The target was a rubrerythrin diiron-binding domain-containing protein from Candidatus Schekmanbacteria, possibly a single domain of it: MGKNELAIQELIRAIQAEKWGYEFYLGASQRAKDLKAKKIFLRLTQEEVDHQLALKKLLEKMDEDWDIEELTPVAMPGTDLPSLKKIAQSRISDKEALEIGIKMEEAAVNYYTELGRMVSSNEDKKFFKQLVEFEKEHLTSLQKSYSVIFDKS

The starting design was a 66-residue minibinder: PPPPPSSSFKRYLIYVYSEIIEVLLQKLAENDDDDDDDDDDDDDDDREEIIELIIMLLERMYKLIQ

The two are predicted to dock like this:
């Protein structure tokens, strides 16, 4: 119980970052003008919920039953992103939203890679390896959407 | 066996899935109200993808209510 305190705190922080991503992508989907951008934002919104559920299940495996709904969204560690309130008030473009999403997913890849190094069991290492793969796929999808929308000739 | 999700967490999941469904339904309604009579295949694919996502989210919500 006490031996995993730092790992539990890092998992809580990860959930807060996934909640931030959920709120960001949902807002971006509502404001999106480009249909391809709207579709990627909606898909990523749903997948951020899936990541929250997966992280919650890992906490439960560690005998931790957190009310993650009450956790405050906090941007992914290692980013210098504005608050969700400022993003909503700024009426950012689809291009800016894709750029923010790319930055977030790059930070998520780094963060989950580091969490995988902190855990000791092979099962937990596999869990974080799968999360890293999901975040890399998110990054690739966002980069492809950016290219398709803004690199047209 | 792992414990079932708390009622607070089930409510949270229902809430977030409902938020996503609202955006998807609003998108479908925009296509219906629009005088968009261009016969564009991309619009048909987008509509089908939106409906599939709505169905998936509804199925997830139904499973939570069980």
């Amino acid at each position: 119980m006490g031996k995993n305190e730092l790992a539990i705190q890092e998992l809580i922080r990860a959930i807060q970052a996934e909640k931030w991503g959920y709120e960001f992508y949902l807002g971006a989907s509502q404001r999106a003008k480009d249909l391809k951008a709207k579709k990627i934002f909606l898909r990523l919104t749903q997948e951020e919920v899936d990541h929250q559920l997966a992280l919650k299940k890992l906490l439960e495996k560690m005998d931790e039953d957190w009310d993650i709904e009450e956790l405050t969204p906090v941007a992914m560690p290692g980013t210098d992103l504005p608050s969700l309130k400022k993003i909503a008030q700024s009426r950012i473009s689809d291009k800016e939203a894709l750029e923010i999403g790319i930055k977030m997913e790059e930070a998520a890849v780094n963060y989950y890679t580091e969490l995988g190094r902190m855990v000791s069991s092979n099962e937990d290492k596999k869990f974080f390896k799968q999360l890293v793969e999901f975040e890399k796929e998110h990054l690739t999808s966002l980069q492809k959407s950016y290219s398709v929308i803004f690199d047209k000739s | 066996p792992p414990p079932p999700p708390s009622s607070s967490f089930k409510r949270y999941l229902i809430y977030v899935y409902s938020e996503i469904i609202e955006v998807l339904l609003q998108k479908l309604a925009e296509n219906d109200d629009d005088d968009d009579d261009d016969d564009d295949d991309d619009d048909d694919d987008d509509r089908e993808e939106i409906i599939e996502l709505i169905i998936m989210l509804l199925e997830r919500m139904y499973k939570l209510i069980q």

The site was a helical face of the target, bordered by an acidic loop from Asp67 to Glu70. The binder's first helix lay along target Tyr22, Leu42, Val49 and Leu53, while its third helix met target Lys39, Gln46 and Asp50. Every structure and binding outcome here was predicted, and none came from measurement.

## Round 1: F9E

F9E left predicted binding essentially unchanged and was not kept. Binder Phe9 had rested against target Leu53, Lys56 and Ile68. Glutamate formed a salt bridge with Lys56, perhaps offsetting the lost packing and the nearby negative charge of target Glu60.

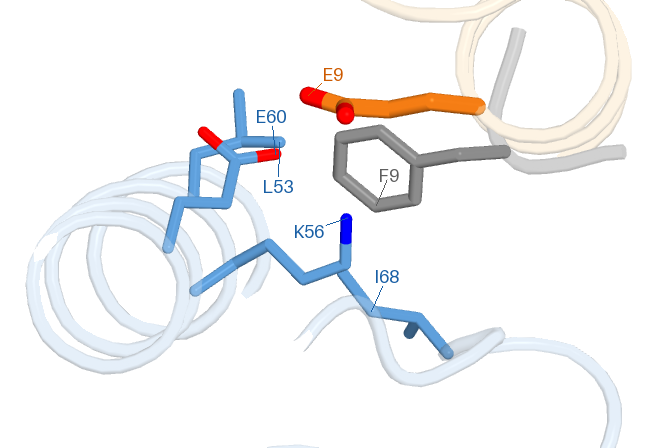
F9E, with the old side chain in gray, the new one in orange, and target Leu53, Lys56, Glu60 and Ile68 in blue. Only one of the repeated predictions is pictured each time, with dashes for its possible hydrogen bonds; only those that persist from model to model count as bonds in the text.

## Round 2: I20Y

I20Y was predicted to impair binding. Binder Ile20 had fitted against target Tyr22, Thr45 and Gln46. Tyrosine may have been too bulky there, but no reliable model of the complex emerged to show this.

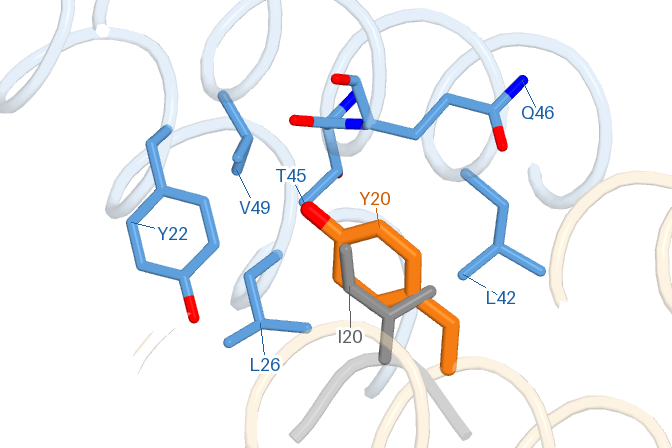
I20Y with target Tyr22, Thr45 and Gln46.

## Round 3: V16Q

V16Q was favored by the calculation and became the best design so far. Binder Gln16 kept valine's contacts with target Tyr22 and Val49 and added a backbone hydrogen bond to Tyr22. Binder Tyr17 and Glu19 gained hydrogen bonds to target Asp50 and Tyr22, respectively. These gains plausibly outweighed losses such as the bond from binder Tyr12 to target Gln52.

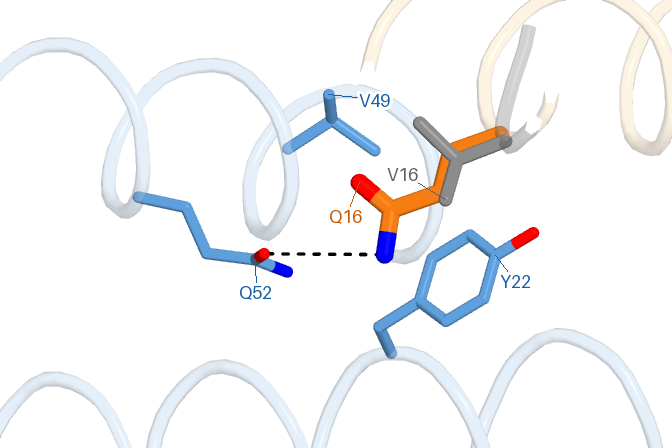
V16Q with target Tyr22, Val49 and Gln52.

## Round 4: Y17G

Y17G sharply reduced predicted binding. Binder Tyr17 had touched target Val49 and hydrogen-bonded to Asp50, whereas the variant could not be placed with confidence. Glycine removed that side chain and may also have weakened the helix.

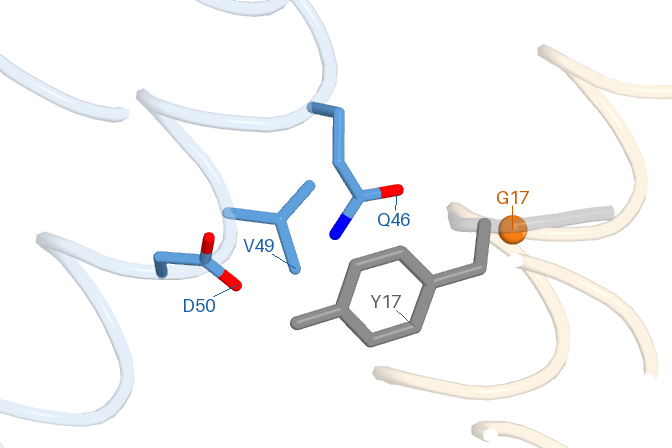
Y17G with target Gln46, Val49 and Asp50.

## Round 5: F9E

F9E, now on the design carrying V16Q, was disfavored. Binder Glu9 again paired with target Lys56 and gave up Leu53 and Ile68, but this time it lay near target Asp65 and Asp67 as well as Glu60. The added repulsion may explain the difference from round 1.

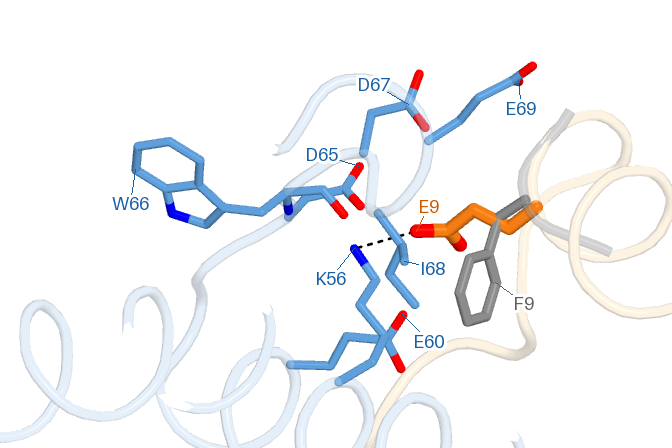
F9E with target Lys56, Glu60, Asp65 and Asp67.

## Round 6: Y12D and E19R

Together, Y12D and E19R were expected to enhance affinity, and both were carried forward. Binder Asp12 replaced a hydrogen bond to target Lys19 with a salt bridge, though it sat near the like-charged Glu70. Binder Arg19 stayed against target Leu26 but lost glutamate's hydrogen bond to Tyr22. This round alone could not divide the credit.

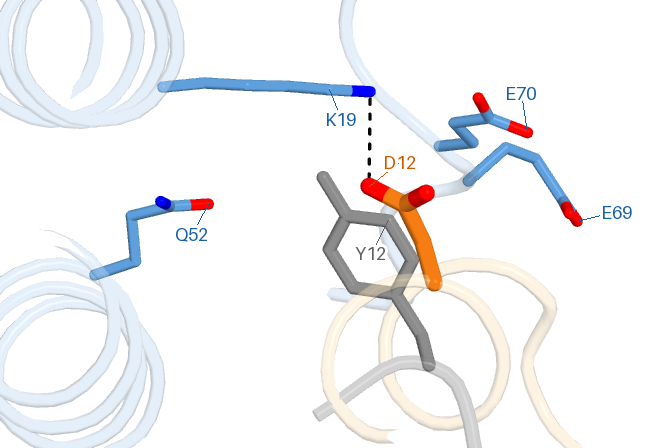
Y12D with target Lys19, Glu69 and Glu70.

## Round 7: S7P

S7P made little difference to predicted binding and was set aside. Binder Ser7, in a loop, had hydrogen-bonded to the backbone of target Ile68. Proline made no lasting contact, so that bond appeared dispensable.

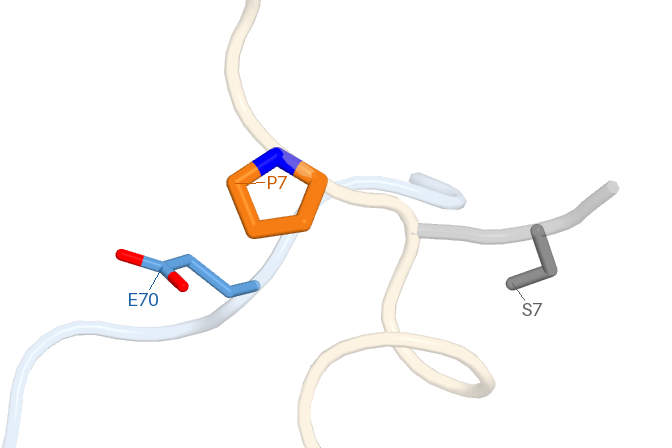
S7P near target Glu70, with the old binder overlaid on the new pose.

## Round 8: I20T

The calculation strongly disfavored I20T. Binder Thr20 kept contact with target Thr45 but lost Tyr22 and Gln46. Threonine is branched like isoleucine, yet smaller and polar. Taken with round 2, this suggested a need for a nonpolar side chain of closely matched size.

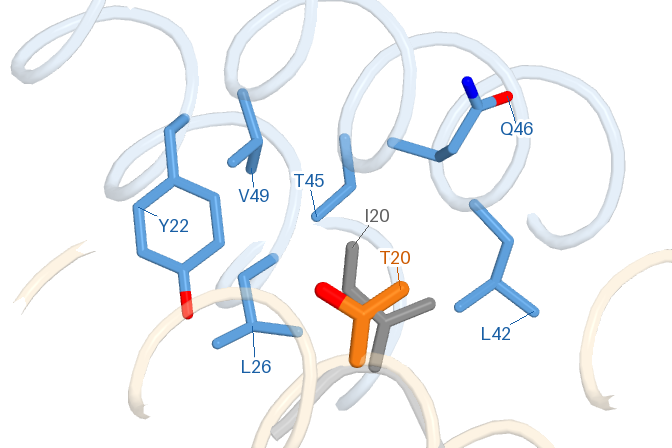
I20T with target Tyr22, Thr45 and Gln46.

## Round 9: Q16K

With Q16K, predicted binding was about the same, so glutamine stayed. Binder Gln16 by now also hydrogen-bonded to target Gln52. Lysine preserved that bond and the contacts with target Tyr22 and Val49, which may explain why it was tolerated despite approaching the positive Lys19, whose salt bridge with binder Asp12 was lost.

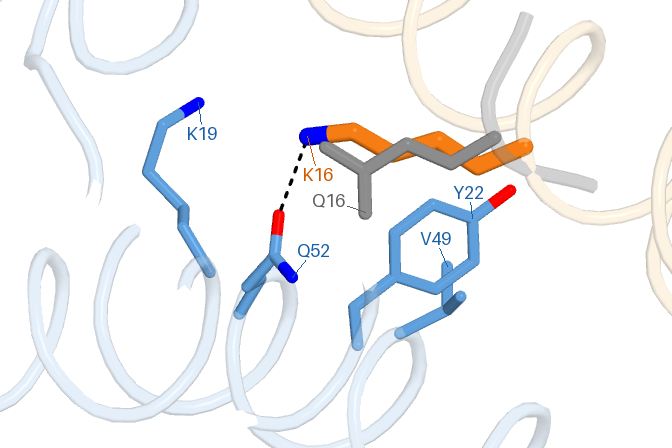
Q16K with target Lys19, Tyr22, Val49 and Gln52.

## Round 10: D12Y

The reversion D12Y was neutral in the calculation and was not adopted. Binder Tyr12 leaned on target Lys19 and Glu69, giving up the salt bridge but also the charge conflict with Glu70. Since this variant retained Arg19, it pointed to E19R as the main source of the gain in round 6.

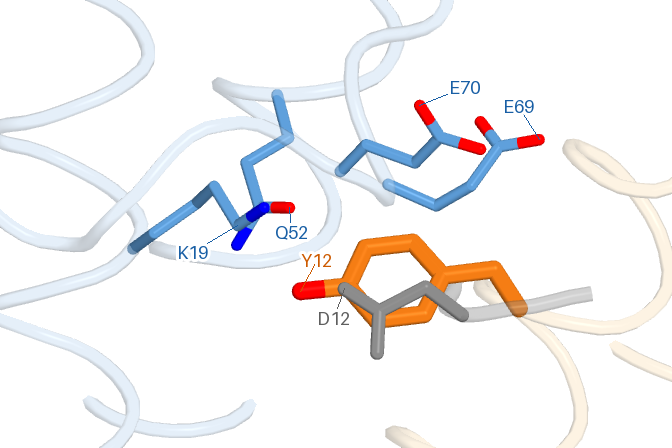
D12Y with target Lys19, Glu69 and Glu70.

## Round 11: L53F

L53F was predicted to improve binding and joined the best design so far. Binder Leu53, on the third helix, had only grazed target Gln46. Phenylalanine reached target Leu42, Arg43 and Gln46, probably filling spare room against the leucine and the carbon stretches of the two polar side chains.

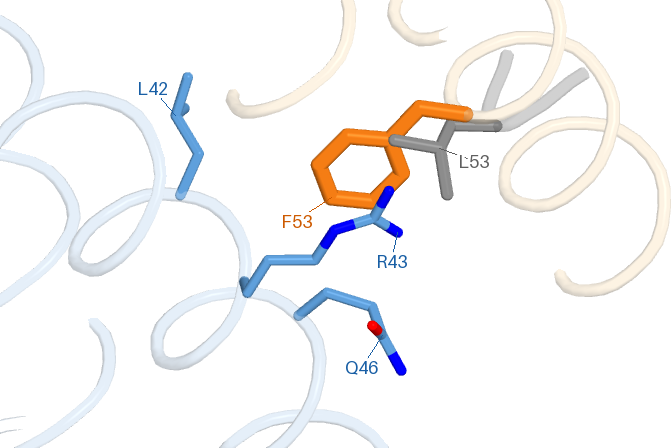
L53F with target Leu42, Arg43 and Gln46.

## Round 12: D12Y and K27T

Combining D12Y with K27T left expected affinity roughly level, and neither was kept. Binder Tyr12 exchanged the salt bridge with target Lys19 for a hydrogen bond and packing. Binder Lys27 had merely brushed target Leu35, while Thr27 met Lys38. Both positions seemed tolerant, although opposing effects could have cancelled.

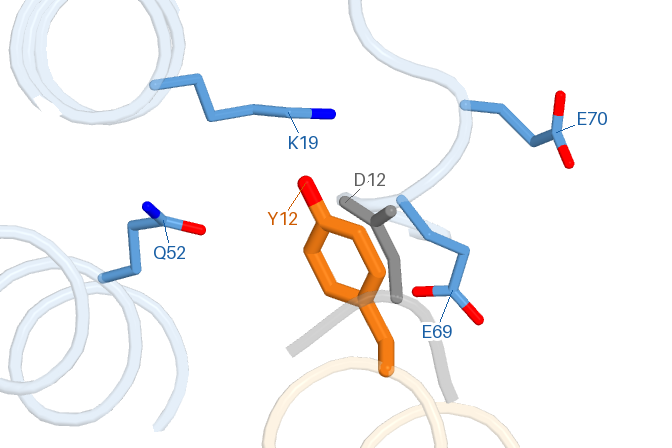
D12Y with target Lys19, Gln52, Glu69 and Glu70.

## Round 13: Q16E

Q16E was expected to reduce affinity greatly. Binder Gln16 had engaged target Tyr22, Val49 and Gln52, and the variant had no dependable bound arrangement. Glutamate has nearly the same shape, but it is negative and, unlike glutamine or lysine, has no side-chain hydrogen bond donor. Because valine also lacked a donor and had been workable, charge was the likelier problem.

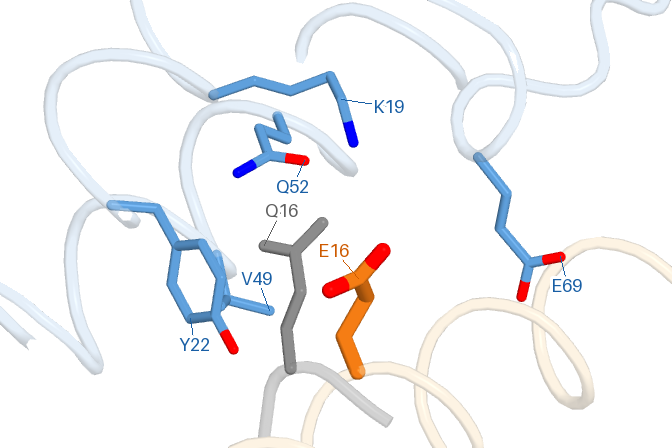
Q16E with target Tyr22, Val49 and Gln52.

## Round 14: F9E and V23W

The pair F9E and V23W was heavily disfavored by the calculation. Binder Phe9 had contacted target Ile15, Gln52, Lys56 and Ile68, and binder Val23 had met target Gln30 and Leu42. The variant's placement was uncertain, so lost packing at position 9 and crowding at 23 both remained possible causes.

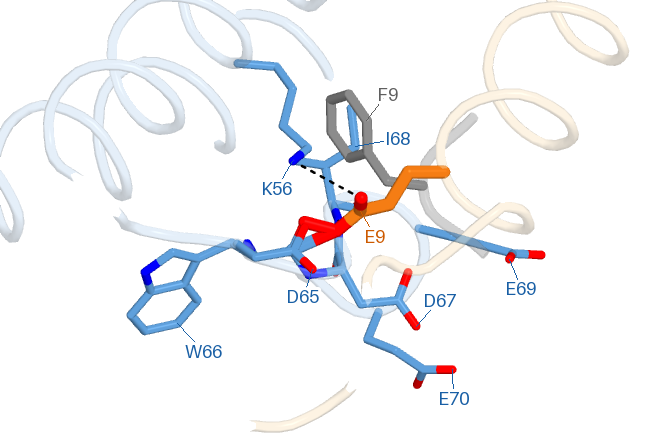
F9E with target Lys56, Asp65, Asp67 and Ile68.

## Round 15: S8A

Predicted binding was largely unaffected by S8A, and serine was retained. Binder Ser8 had hydrogen-bonded to the backbone of target Glu70, while alanine scarcely reached Glu69. As in round 7, a bond to this loop seemed to add little.

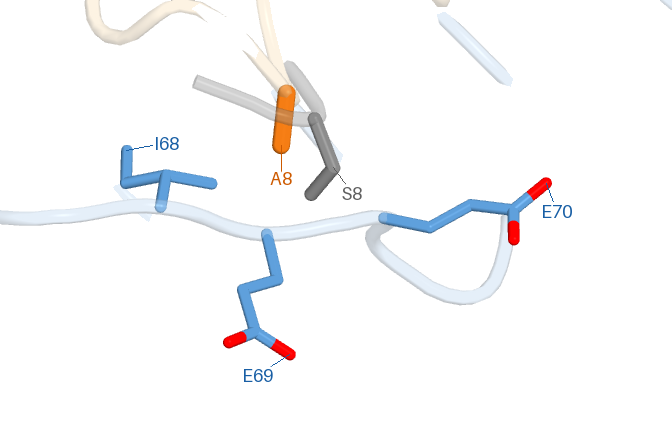
S8A with target Ile68, Glu69 and Glu70.

## Round 16: F9E and Q16L

F9E with Q16L was predicted to impair binding severely. The binder lost both the ring that lay against target Ile15 and Ile68 and the amide that could bond to target Gln52. No trustworthy complex was obtained, and neither edit could be blamed alone.

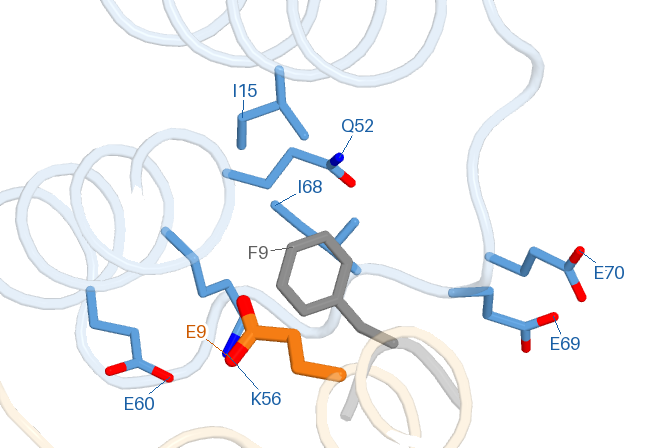
F9E with target Ile15, Gln52, Lys56 and Ile68, the variant overlaid on the earlier design's pose.

## Round 17: D46N and L57K

After D46N and L57K, predicted binding was greatly reduced. Binder residue 46 had no persistent target contact in either form. Binder Lys57 touched target Gln46, as leucine had, and added a hydrogen bond to it. However, binder Phe53 lost target Leu42 and Arg43, and binder Met56 lost Gln46, suggesting that the pair had unsettled the third helix's packing.

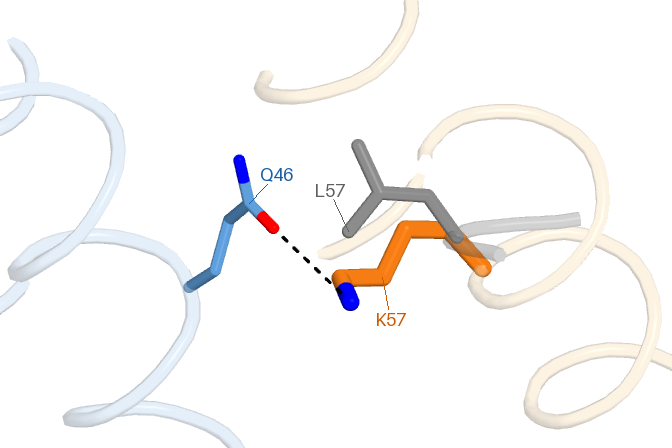
L57K with target Gln46.

## Round 18: L57A

L57A was expected to reduce affinity. Binder Ala57 hardly reached target Gln46, which leucine had lain against. Binder Phe53 and Met56 also lost Gln46, and Phe53 lost target Leu42. This single edit suggested that Leu57 supported its neighbors as well as making its own contact.

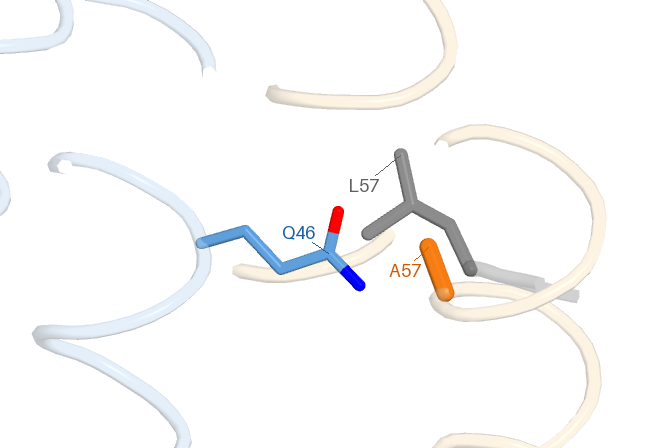
L57A with target Gln46.

## Round 19: Q16F and R19V

Q16F and R19V together were strongly disfavored by the calculation. Binder Gln16 had bonded to target Gln52, and binder Arg19, still against target Leu26, by now formed a salt bridge with Glu23. Neither nonpolar replacement could supply those polar interactions, but without a credible model the cause remained uncertain.

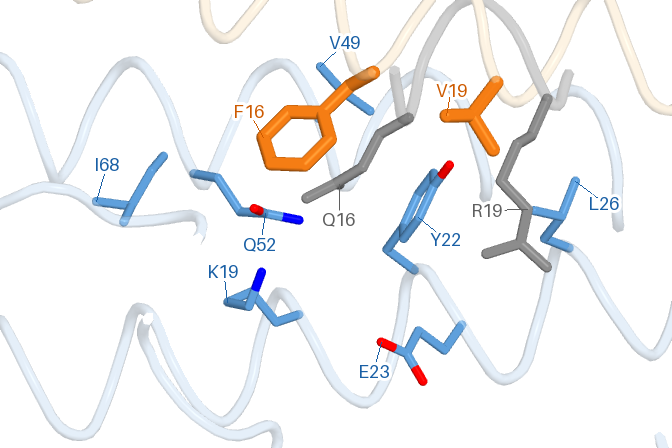
Q16F and R19V with target Tyr22, Glu23, Leu26, Val49 and Gln52.

## The final design and what the predictions favored

The best design overall carried Y12D, V16Q, E19R and L53F, and its predicted binding was much improved over the start: PPPPPSSSFKRDLIYQYSRIIEVLLQKLAENDDDDDDDDDDDDDDDREEIIEFIIMLLERMYKLIQ

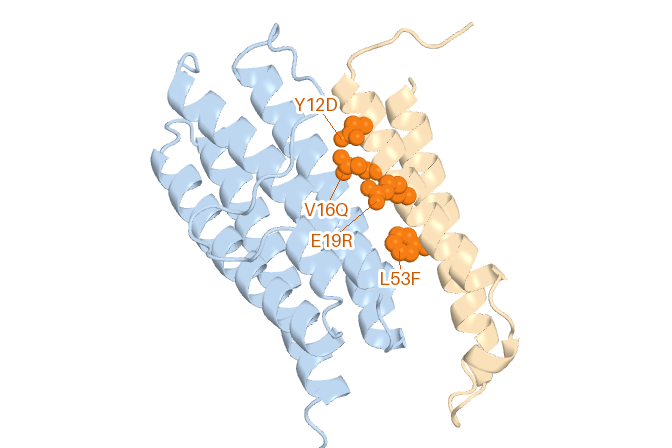
The final complex, with the target in pale blue, the binder in pale orange, and side chains that differ from the start as orange spheres.

On the binder's first helix, the predictions favored a medium-sized nonpolar residue, Ile20, against target Tyr22, Thr45 and Gln46, and Tyr17 for both packing on target Val49 and bonding to Asp50. Position 16 did best with a long hydrogen bond donor, glutamine or lysine, and position 19 with arginine near target Glu23 and Leu26. Binder Phe9 suited the patch around target Ile15 and Ile68. On the third helix, the predictions favored aromatic Phe53 over target Leu42, Arg43 and Gln46, with nonpolar binder Leu57 beside it.

Binder positions 7, 8 and 12 tolerated the changes tried. The calculations argued against glutamate at 16, glycine at 17, a bulky or small polar residue at 20, and shortening the side chain at 57. Glutamate at 9, near the target's acidic loop, never improved predicted binding, even when it made a salt bridge.